The target is Phd (prevent host death), an antitoxin protein from Bradyrhizobium. The site is a mostly helical surface where aromatic and methionine side chains lie alongside polar ones and a short loop.

Target sequence: MSADDYAEMAEHYRRAKEATKDDFTRRFLEQMERSFRVLAASEAVLEGSRRTRDELERSPSKGPSDEP

Starting nanobody (VHH): EVQLVESGGGLVQAGGSLRLSCAASGFTGSFLLSGWYRQAPGKQRVVVASITNYGITKYPDSVKGRFTISRDNAKNTVYLQMNSLKPEDTAVYYCAKAPLSDPYDWHWGQGTQVTVSS

Structure prediction before any mutation:
């Protein structure tokens, strides 16, 4: 799944959380929302790292820059 | 339109077991969350089991270890296995589901009575 896909899932859980009235389910859905927010952020970093790696392989010069 | 039909309730002796089923029809997508709730006479409706679209489950301490929620996506059905039943578990049990496509649109079954005799 992409970073955007994880973020969309987090939004689905956020909206379901707002629709429930019981505190137990609300906290469970909040945990799910947070978990998908973390997955989205982690995937965005991995996507950036892969893109940087792909650019370095396409340009085989040993420049001074590394993964930011 | 989503229709939820519960079954499996009844009268059972303390220490016994029951398996509740909740079949969904009139829906072609998936559910973000499915859960079992119960309401005892004179009390508020409370959750006893939840399962997400990723299969992650949650239980309150009052039923943890005794109740298990599971699902069969091919039959669009969720189950509640209730073991080691106590008179305090006597209630009307409801299934509830929130669609992935519209998580504000929670659907509820009509409920099934579970009575646990001492």

Both chains are numbered sequentially, with no antibody numbering scheme, and all substitutions are in the binder. At the start, its CDR1 and CDR2 loops cover the target's Tyr13, Phe28 and Met32, CDR3 lies along the target helix from Met9 to Ala19, and the framework meets the target's Asp22, Phe24 and Thr25.

All structures and binding outcomes here are computer predictions, not measurements. Each round changes the parent sequence, meaning the best design so far, and is compared with it.

## Round 1: S50T+Y54S+L100F

S50T+Y54S+L100F is predicted to impair binding. In the parent sequence, Ser50 meets target Phe28, Tyr54 covers target Met9 and Phe36, and Leu100 lies against target Met9 and His12, with a backbone hydrogen bond to the latter. The variant has no reliable pose. Losing the ring at 54 plausibly costs packing, but the three effects cannot be separated.

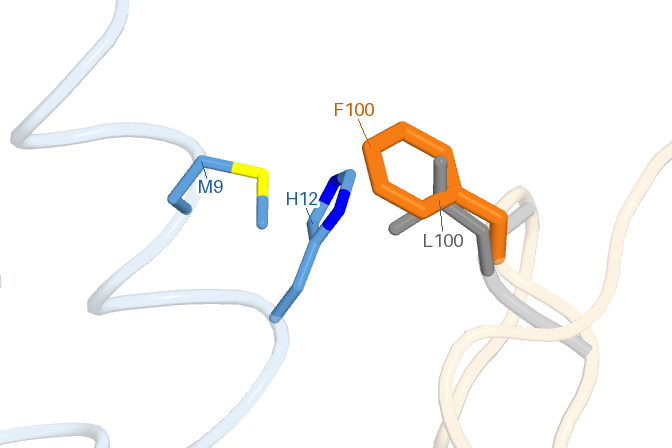
L100F beside target Met9 and His12, with the old side chain in gray, the new one in orange and target residues in blue. The close-ups each come from a single predicted structure, whose polar contacts are dashed; only those that persist from model to model count as bonds in the text.

## Round 2: L33V+P103I+W106I

L33V+P103I+W106I is expected to reduce affinity sharply. Binder Leu33 normally rests on target Phe28 and Leu29, while in CDR3 Pro103 touches target His12, Arg15 and Ala16, and Trp106 reaches target Ala19. The new complex is uncertain. All three replacements are hydrophobic, which suggests that reach and shape matter, perhaps along with proline's stiffening of the loop.

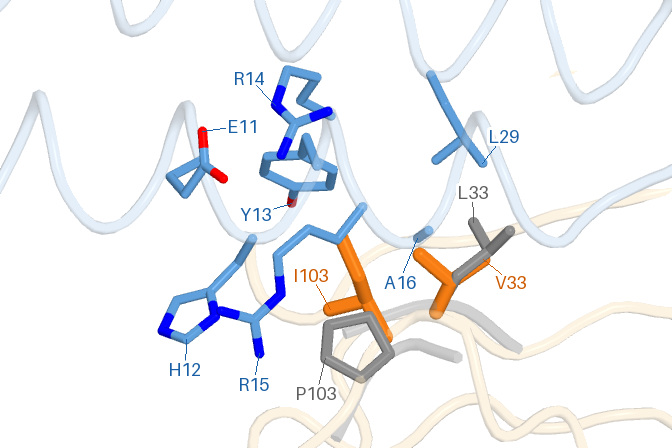
P103I and L33V, overlaid on the parent's pose, near target His12, Arg15, Ala16 and Leu29.

## Round 3: L32Y+Y59L

With L32Y+Y59L, binding is predicted to be greatly impaired. Leu32 in CDR1 sits against target His12 and Tyr13, whereas Tyr59 in CDR2 only grazes target Phe24. Tyrosine may be too bulky for the leucine's space, though the variant cannot be placed well enough to check.

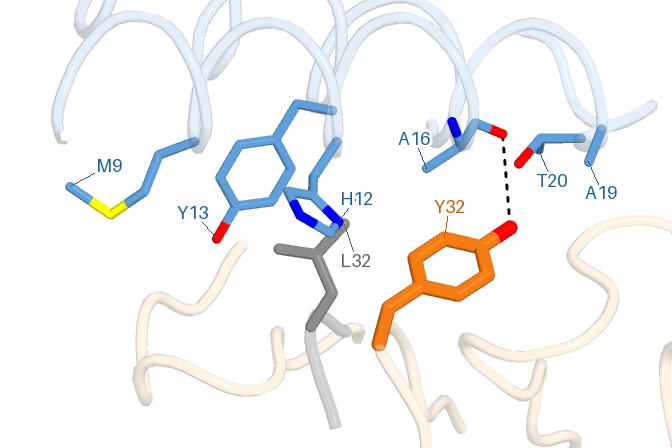
L32Y among target residues including His12, Tyr13 and Ala16.

## Round 4: L32I+K58E

L32I+K58E brings a large expected reduction in affinity. Isoleucine moves the branch point of the side chain facing target His12 and Tyr13. Glutamate reverses the charge of Lys58 in CDR2, which lies across target Phe24 and Phe28. No dependable pose emerges, but aromatic faces generally suit lysine's long, positively tipped chain better than a carboxylate.

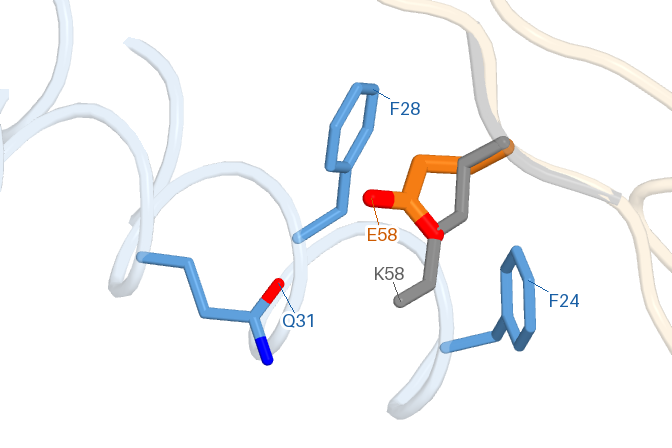
K58E, overlaid on the parent's pose, with target Phe24, Phe28 and Gln31.

## Round 5: L32D+S101R

L32D+S101R is predicted to impair binding severely. Aspartate puts a charge where binder Leu32 nestles against target His12 and Tyr13, and shielding a charge from water is costly. In CDR3, Ser101 only brushes target Arg15, but an arginine there might be repelled. Both explanations are inferences, since the variant's position is unresolved.

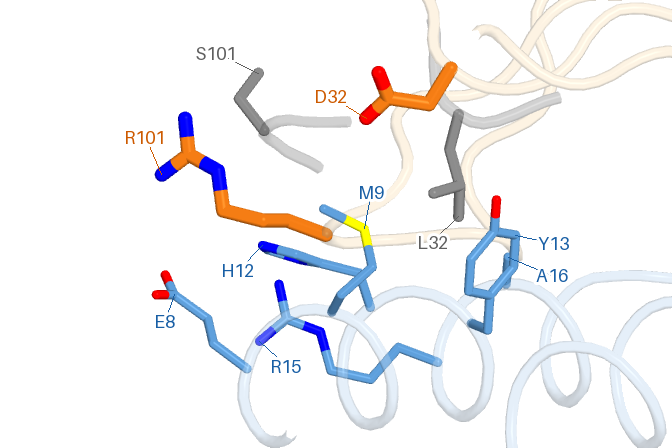
L32D and S101R, overlaid on the parent's pose, near target His12, Tyr13 and Arg15.

## Round 6: Y54F+K58E

The pair Y54F+K58E is expected to reduce affinity greatly. Phenylalanine keeps the ring that meets target Met9 and Phe36, dropping only its hydroxyl, while glutamate again replaces the lysine on target Phe24 and Phe28. Both K58E variants lack a trustworthy pose, which casts suspicion on the charge reversal without isolating it.

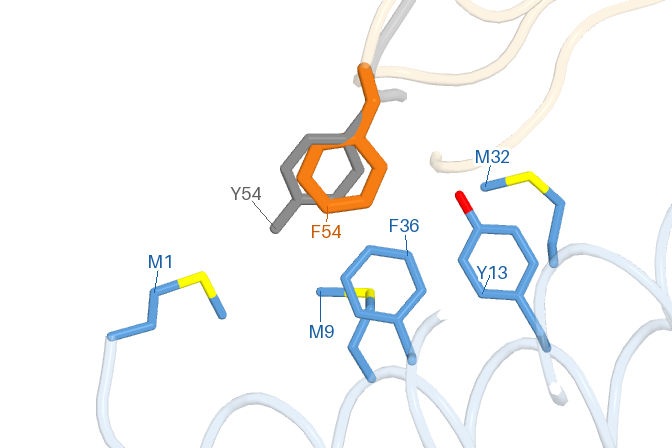
Y54F, overlaid on the parent's pose, near target Met9, Met32 and Phe36.

## Round 7: S101N+Y104H

S101N+Y104H is predicted to leave binding about the same. In CDR3, Asn101 gives up serine's faint contact with target Arg15. His104 stays against that arginine, loses tyrosine's hydrogen bond to target Glu18 and picks up target Ala19. This edge of the interface seems to tolerate such a trade. The starting design remains the parent sequence.

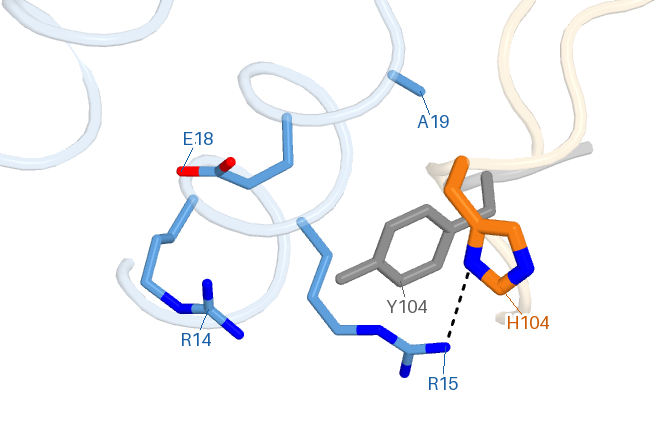
Y104H beside target Arg14, Arg15, Glu18 and Ala19.

## Round 8: F31Y+I56V

F31Y+I56V is predicted to improve binding. Position 31 in CDR1 has no persistent target contact with either ring. In CDR2, the shorter Val56 keeps isoleucine's contacts with target Phe28 and Met32, and nearby binder Lys58 gains a hydrogen bond to target Gln31. Trimming the side chain may let CDR2 settle differently, although either substitution could be responsible. Both enter the parent sequence.

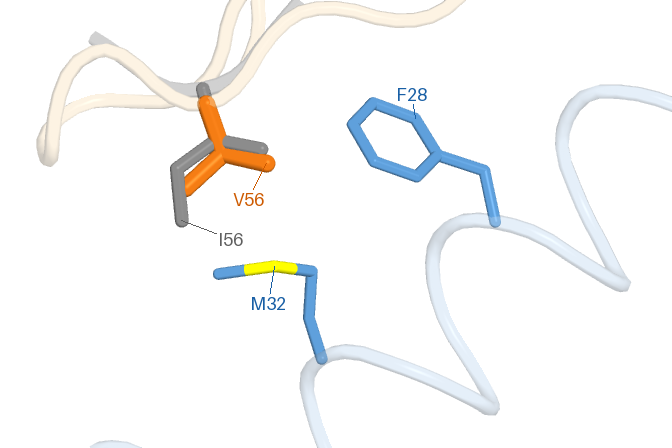
I56V beside target Phe28 and Met32.

## Round 9: L32I+Y54F

For L32I+Y54F, expected affinity is sharply reduced. In the parent sequence, Leu32 touches target His12 and Tyr13, and Tyr54 now reaches target Met1 as well as Met9 and Phe36. Both substitutions are conservative, yet the variant cannot be positioned with confidence. The known contacts do not explain so large an effect.

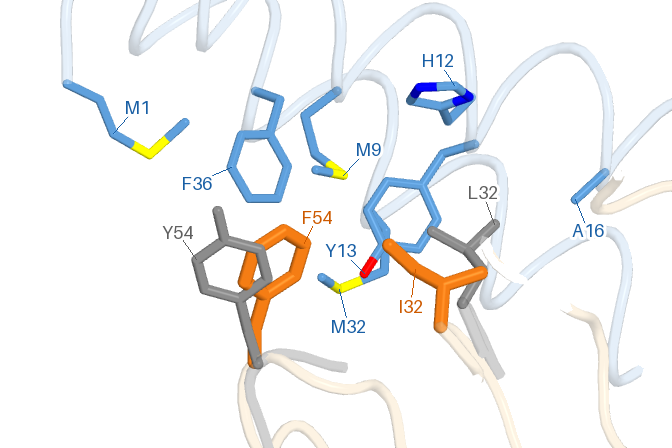
L32I and Y54F, overlaid on the parent's pose, near target Met9, His12, Tyr13 and Phe36.

## Round 10: L32I+Y54F+S101D

L32I+Y54F+S101D is predicted to impair binding heavily. It repeats the previous pair and adds an aspartate where binder Ser101 skims target Arg15. Opposite charges could attract there, but the pose stays uncertain, and any such attraction evidently does not make up for the other two changes.

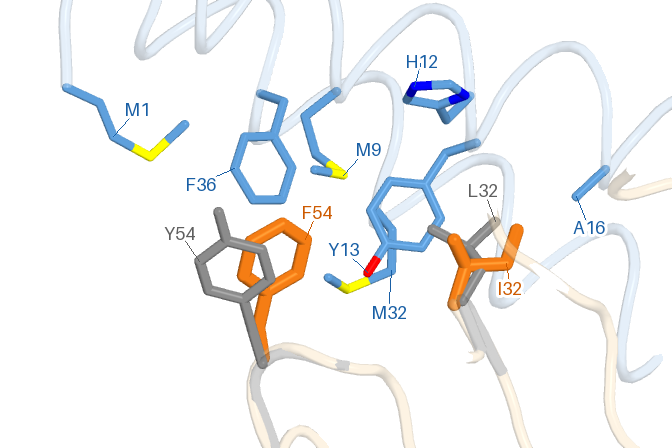
L32I and Y54F, overlaid on the parent's pose, with target residues including His12, Tyr13, Met32 and Phe36.

## Round 11: K58M+P103Y

K58M+P103Y is expected to reduce affinity by a wide margin. Binder Met58 still covers target Phe24 and Phe28 but lacks lysine's hydrogen bond to target Gln31. Binder Tyr103 retains proline's contacts with target Arg15 and Ala16, yet nearby Leu100 loses both its packing against target Met9 and its backbone hydrogen bond to target His12. Replacing proline may reshape CDR3, so that the cost appears at a neighbour.

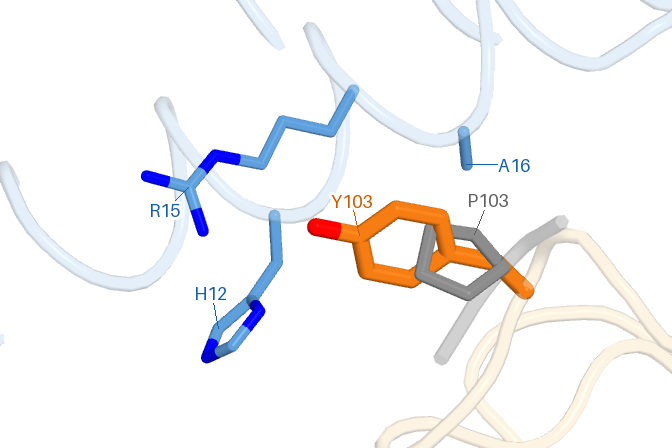
P103Y beside target His12, Arg15 and Ala16.

## Round 12: L32T+T57L+Y104Q

Together, L32T+T57L+Y104Q are predicted to impair binding severely. Threonine offers target His12 and Tyr13 less nonpolar surface than binder Leu32 does, and glutamine removes the ring of binder Tyr104, now resting on target Ala19. Thr57 in CDR2 has only a glancing contact with target Phe28. Lost packing is a reasonable guess, with no reliable structure to support it.

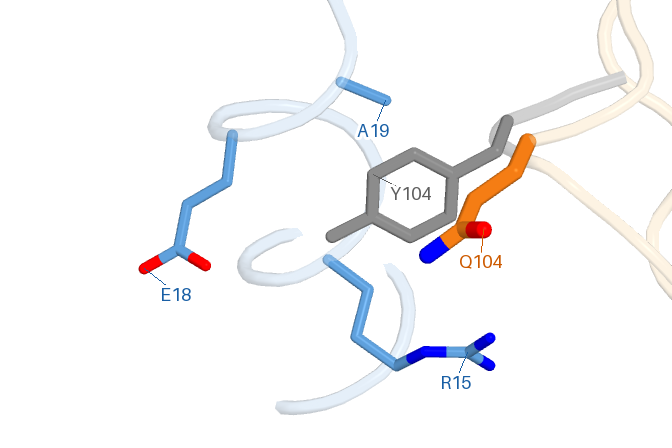
Y104Q, overlaid on the parent's pose, with target Arg15, Glu18 and Ala19.

## Round 13: K58H+L100Y

With K58H+L100Y comes a large expected reduction in affinity. Binder Tyr100 preserves leucine's contacts with target Met9 and His12, including the backbone hydrogen bond. Binder His58 stays on target Phe24 and Phe28 but loses the bond to target Gln31. That loss echoes round 11 and hints that lysine's reach and polar tip matter, though the bulkier residue at 100 may contribute.

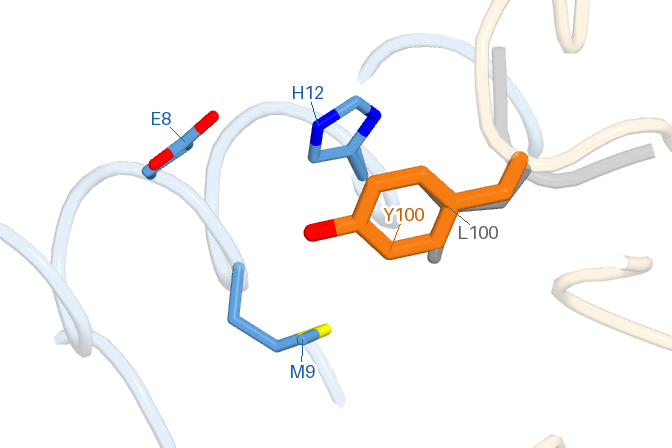
L100Y beside target Glu8, Met9 and His12.

## Round 14: T52V+V56I

T52V+V56I leaves predicted affinity essentially unchanged. In CDR2, valine mimics the shape of Thr52 and touches the same target residues, Tyr13, Phe28 and Met32, while the restored Ile56 still meets the latter two. Threonine's hydroxyl seems dispensable in this setting. The parent sequence keeps Thr52 and Val56.

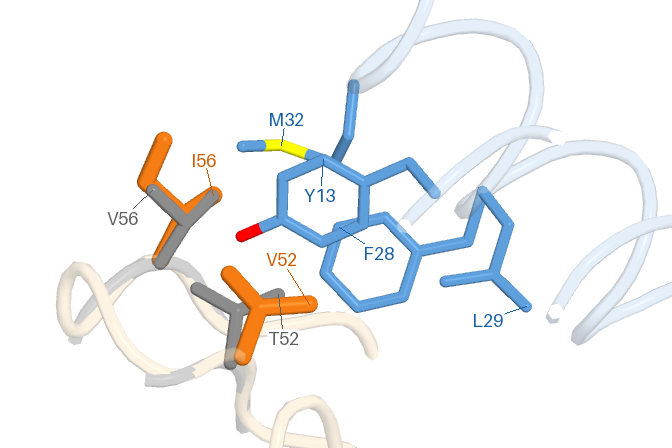
T52V and V56I with target Tyr13, Phe28, Leu29 and Met32.

## Round 15: Y54W+Y59G

Y54W+Y59G is predicted to impair binding greatly. Tryptophan may crowd the spot where binder Tyr54 meets target Met1, Met9 and Phe36. Binder Tyr59 hardly reaches target Phe24, but a flexible glycine there could loosen the segment carrying Lys58 and Pro60. The modelled complex is too uncertain to distinguish these possibilities.

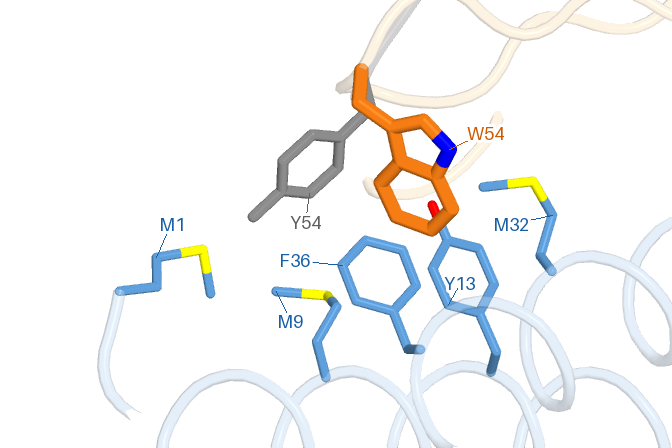
Y54W, overlaid on the parent's pose, near target Met1, Met9 and Phe36.

## Round 16: Y54F+A98L

Y54F+A98L is expected to enhance affinity. Binder Phe54 keeps the contacts with target Met1, Met9 and Phe36, a nonpolar patch with little apparent need for a hydroxyl. In CDR3, Leu98 just reaches target Ala16, where alanine made no lasting contact. Meanwhile, binder Leu33 leaves target Leu29, and binder Lys58 loses its bond to target Gln31, so that bond is not essential.

The contacts alone do not explain the gain. Both substitutions join the parent sequence, including Y54F, whose earlier partners may have accounted for its poor showing.

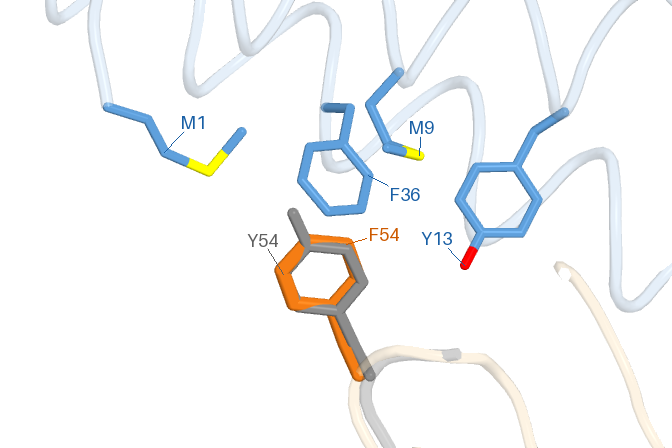
Y54F with target Met1, Met9, Tyr13 and Phe36.

## Round 17: L32I+T52N

L32I+T52N is predicted to impair binding sharply. Both positions border target Tyr13: binder Leu32 also touches target His12, and binder Thr52 also touches target Phe28 and Met32. Altering branching on one side and polarity on the other might upset this shared fit, but no convincing pose is available to show how.

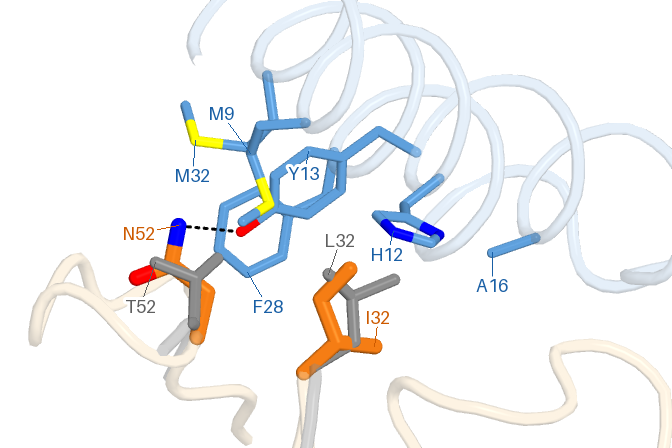
T52N and L32I near target His12, Tyr13, Phe28 and Met32.

## Round 18: I51F+F54I+Y104W

After I51F+F54I+Y104W, expected affinity is greatly reduced. Binder Ile54 keeps target Phe36 but exchanges target Met1 and Met9 for Met32. Phe51 in CDR2 loses isoleucine's light touch on target Phe28, and Trp104 loses tyrosine's contact with target Ala19. Neither enlarged side chain finds a steady partner, and the smaller one at 54 may cover its patch less well than a ring.

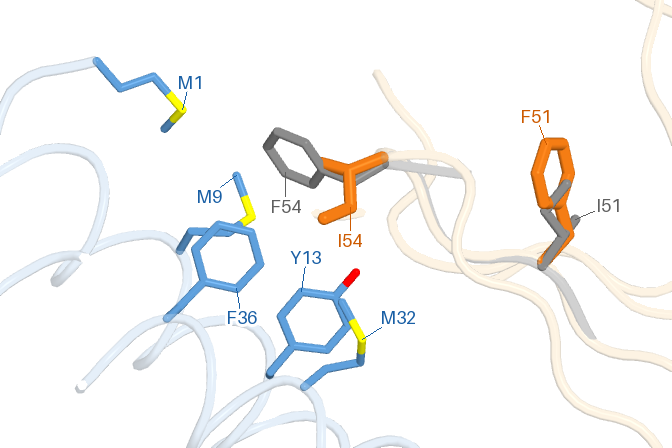
F54I and I51F near target Met1, Met9, Met32 and Phe36.

## Round 19: L32I+T52N+D105E

L32I+T52N+D105E is predicted to improve binding, and all three are kept. Binder Ile32 adds target Ala16 to its contacts with His12 and Tyr13. Binder Asn52 gives up target Met32, stays on Phe28 and forms a hydrogen bond to Tyr13. Elsewhere, binder Leu33 regains target Leu29, and framework Tyr37 recovers the hydrogen bonds to target Asp22 and Thr25 seen at the start. Binder Phe54, Val56 and Pro103 lose target Met1, Met32 and Arg15, respectively.

Only D105E separates this variant from round 17, so it makes the difference in this background. Yet neither aspartate nor glutamate at this CDR3 position has a stable target contact. The longer side chain may act indirectly, through the loop's conformation.

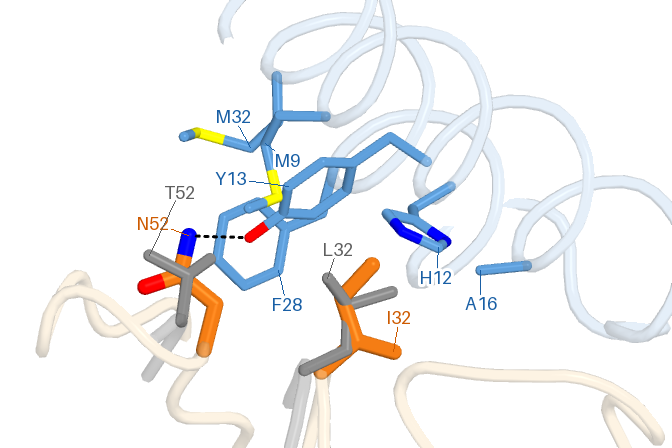
L32I and T52N near target His12, Tyr13, Ala16 and Phe28.

## What the predictions favor

The best design is that of round 19, carrying F31Y+L32I+T52N+Y54F+I56V+A98L+D105E. It is predicted to bind far better than the starting nanobody, and its interface is modelled with confidence.

Final sequence: EVQLVESGGGLVQAGGSLRLSCAASGFTGSYILSGWYRQAPGKQRVVVASINNFGVTKYPDSVKGRFTISRDNAKNTVYLQMNSLKPEDTAVYYCAKLPLSDPYEWHWGQGTQVTVSS

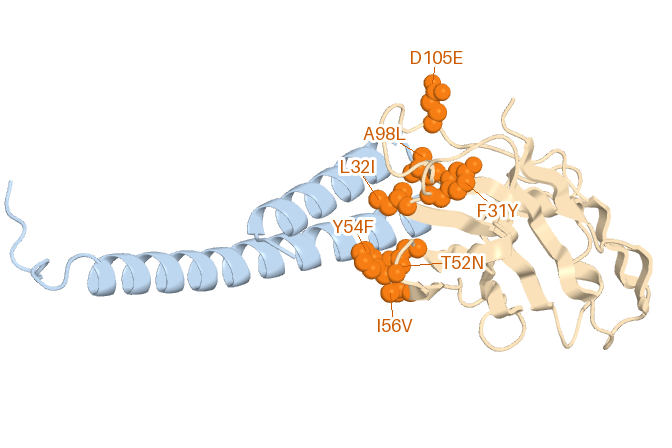
The whole final complex, with the target in pale blue, the binder in pale orange and side chains that differ from the start as orange spheres.

Around the target's His12, Tyr13 and Ala16, the predictions favor branched hydrophobic side chains at binder positions 32, 98 and 100, with Asn52 and Asn53 supplying hydrogen bonds to the tyrosine. The target's Phe24 and Phe28 are covered by binder Leu33, Val47, Ser50, Asn52, Val56, Lys58 and Pro60. Lysine seems to suit 58 because it can lie along both rings and still reach target Gln31, as it does in the final design. Target Met9 and Phe36 are best served by a single aromatic ring at 54.

Polar contacts complete the interface. Binder Tyr37 bonds to target Asp22 and Thr25, and binder Asp102 forms a salt bridge with target Arg15. The binder's Tyr104 and Trp106 combine packing with hydrogen bonds, the first to target His12 and the second to target Thr20 and the Ala19 backbone.

The predictions argue against polar or aromatic residues at 32, removing or enlarging the ring at 54, aromatics at 100, and replacing Lys58 or Pro103. Each warning rests on combined substitutions, so none is absolute. What they favor overall is modest reshaping of the existing packing, judged together with the surrounding loop residues, including those that make no steady contact with the target.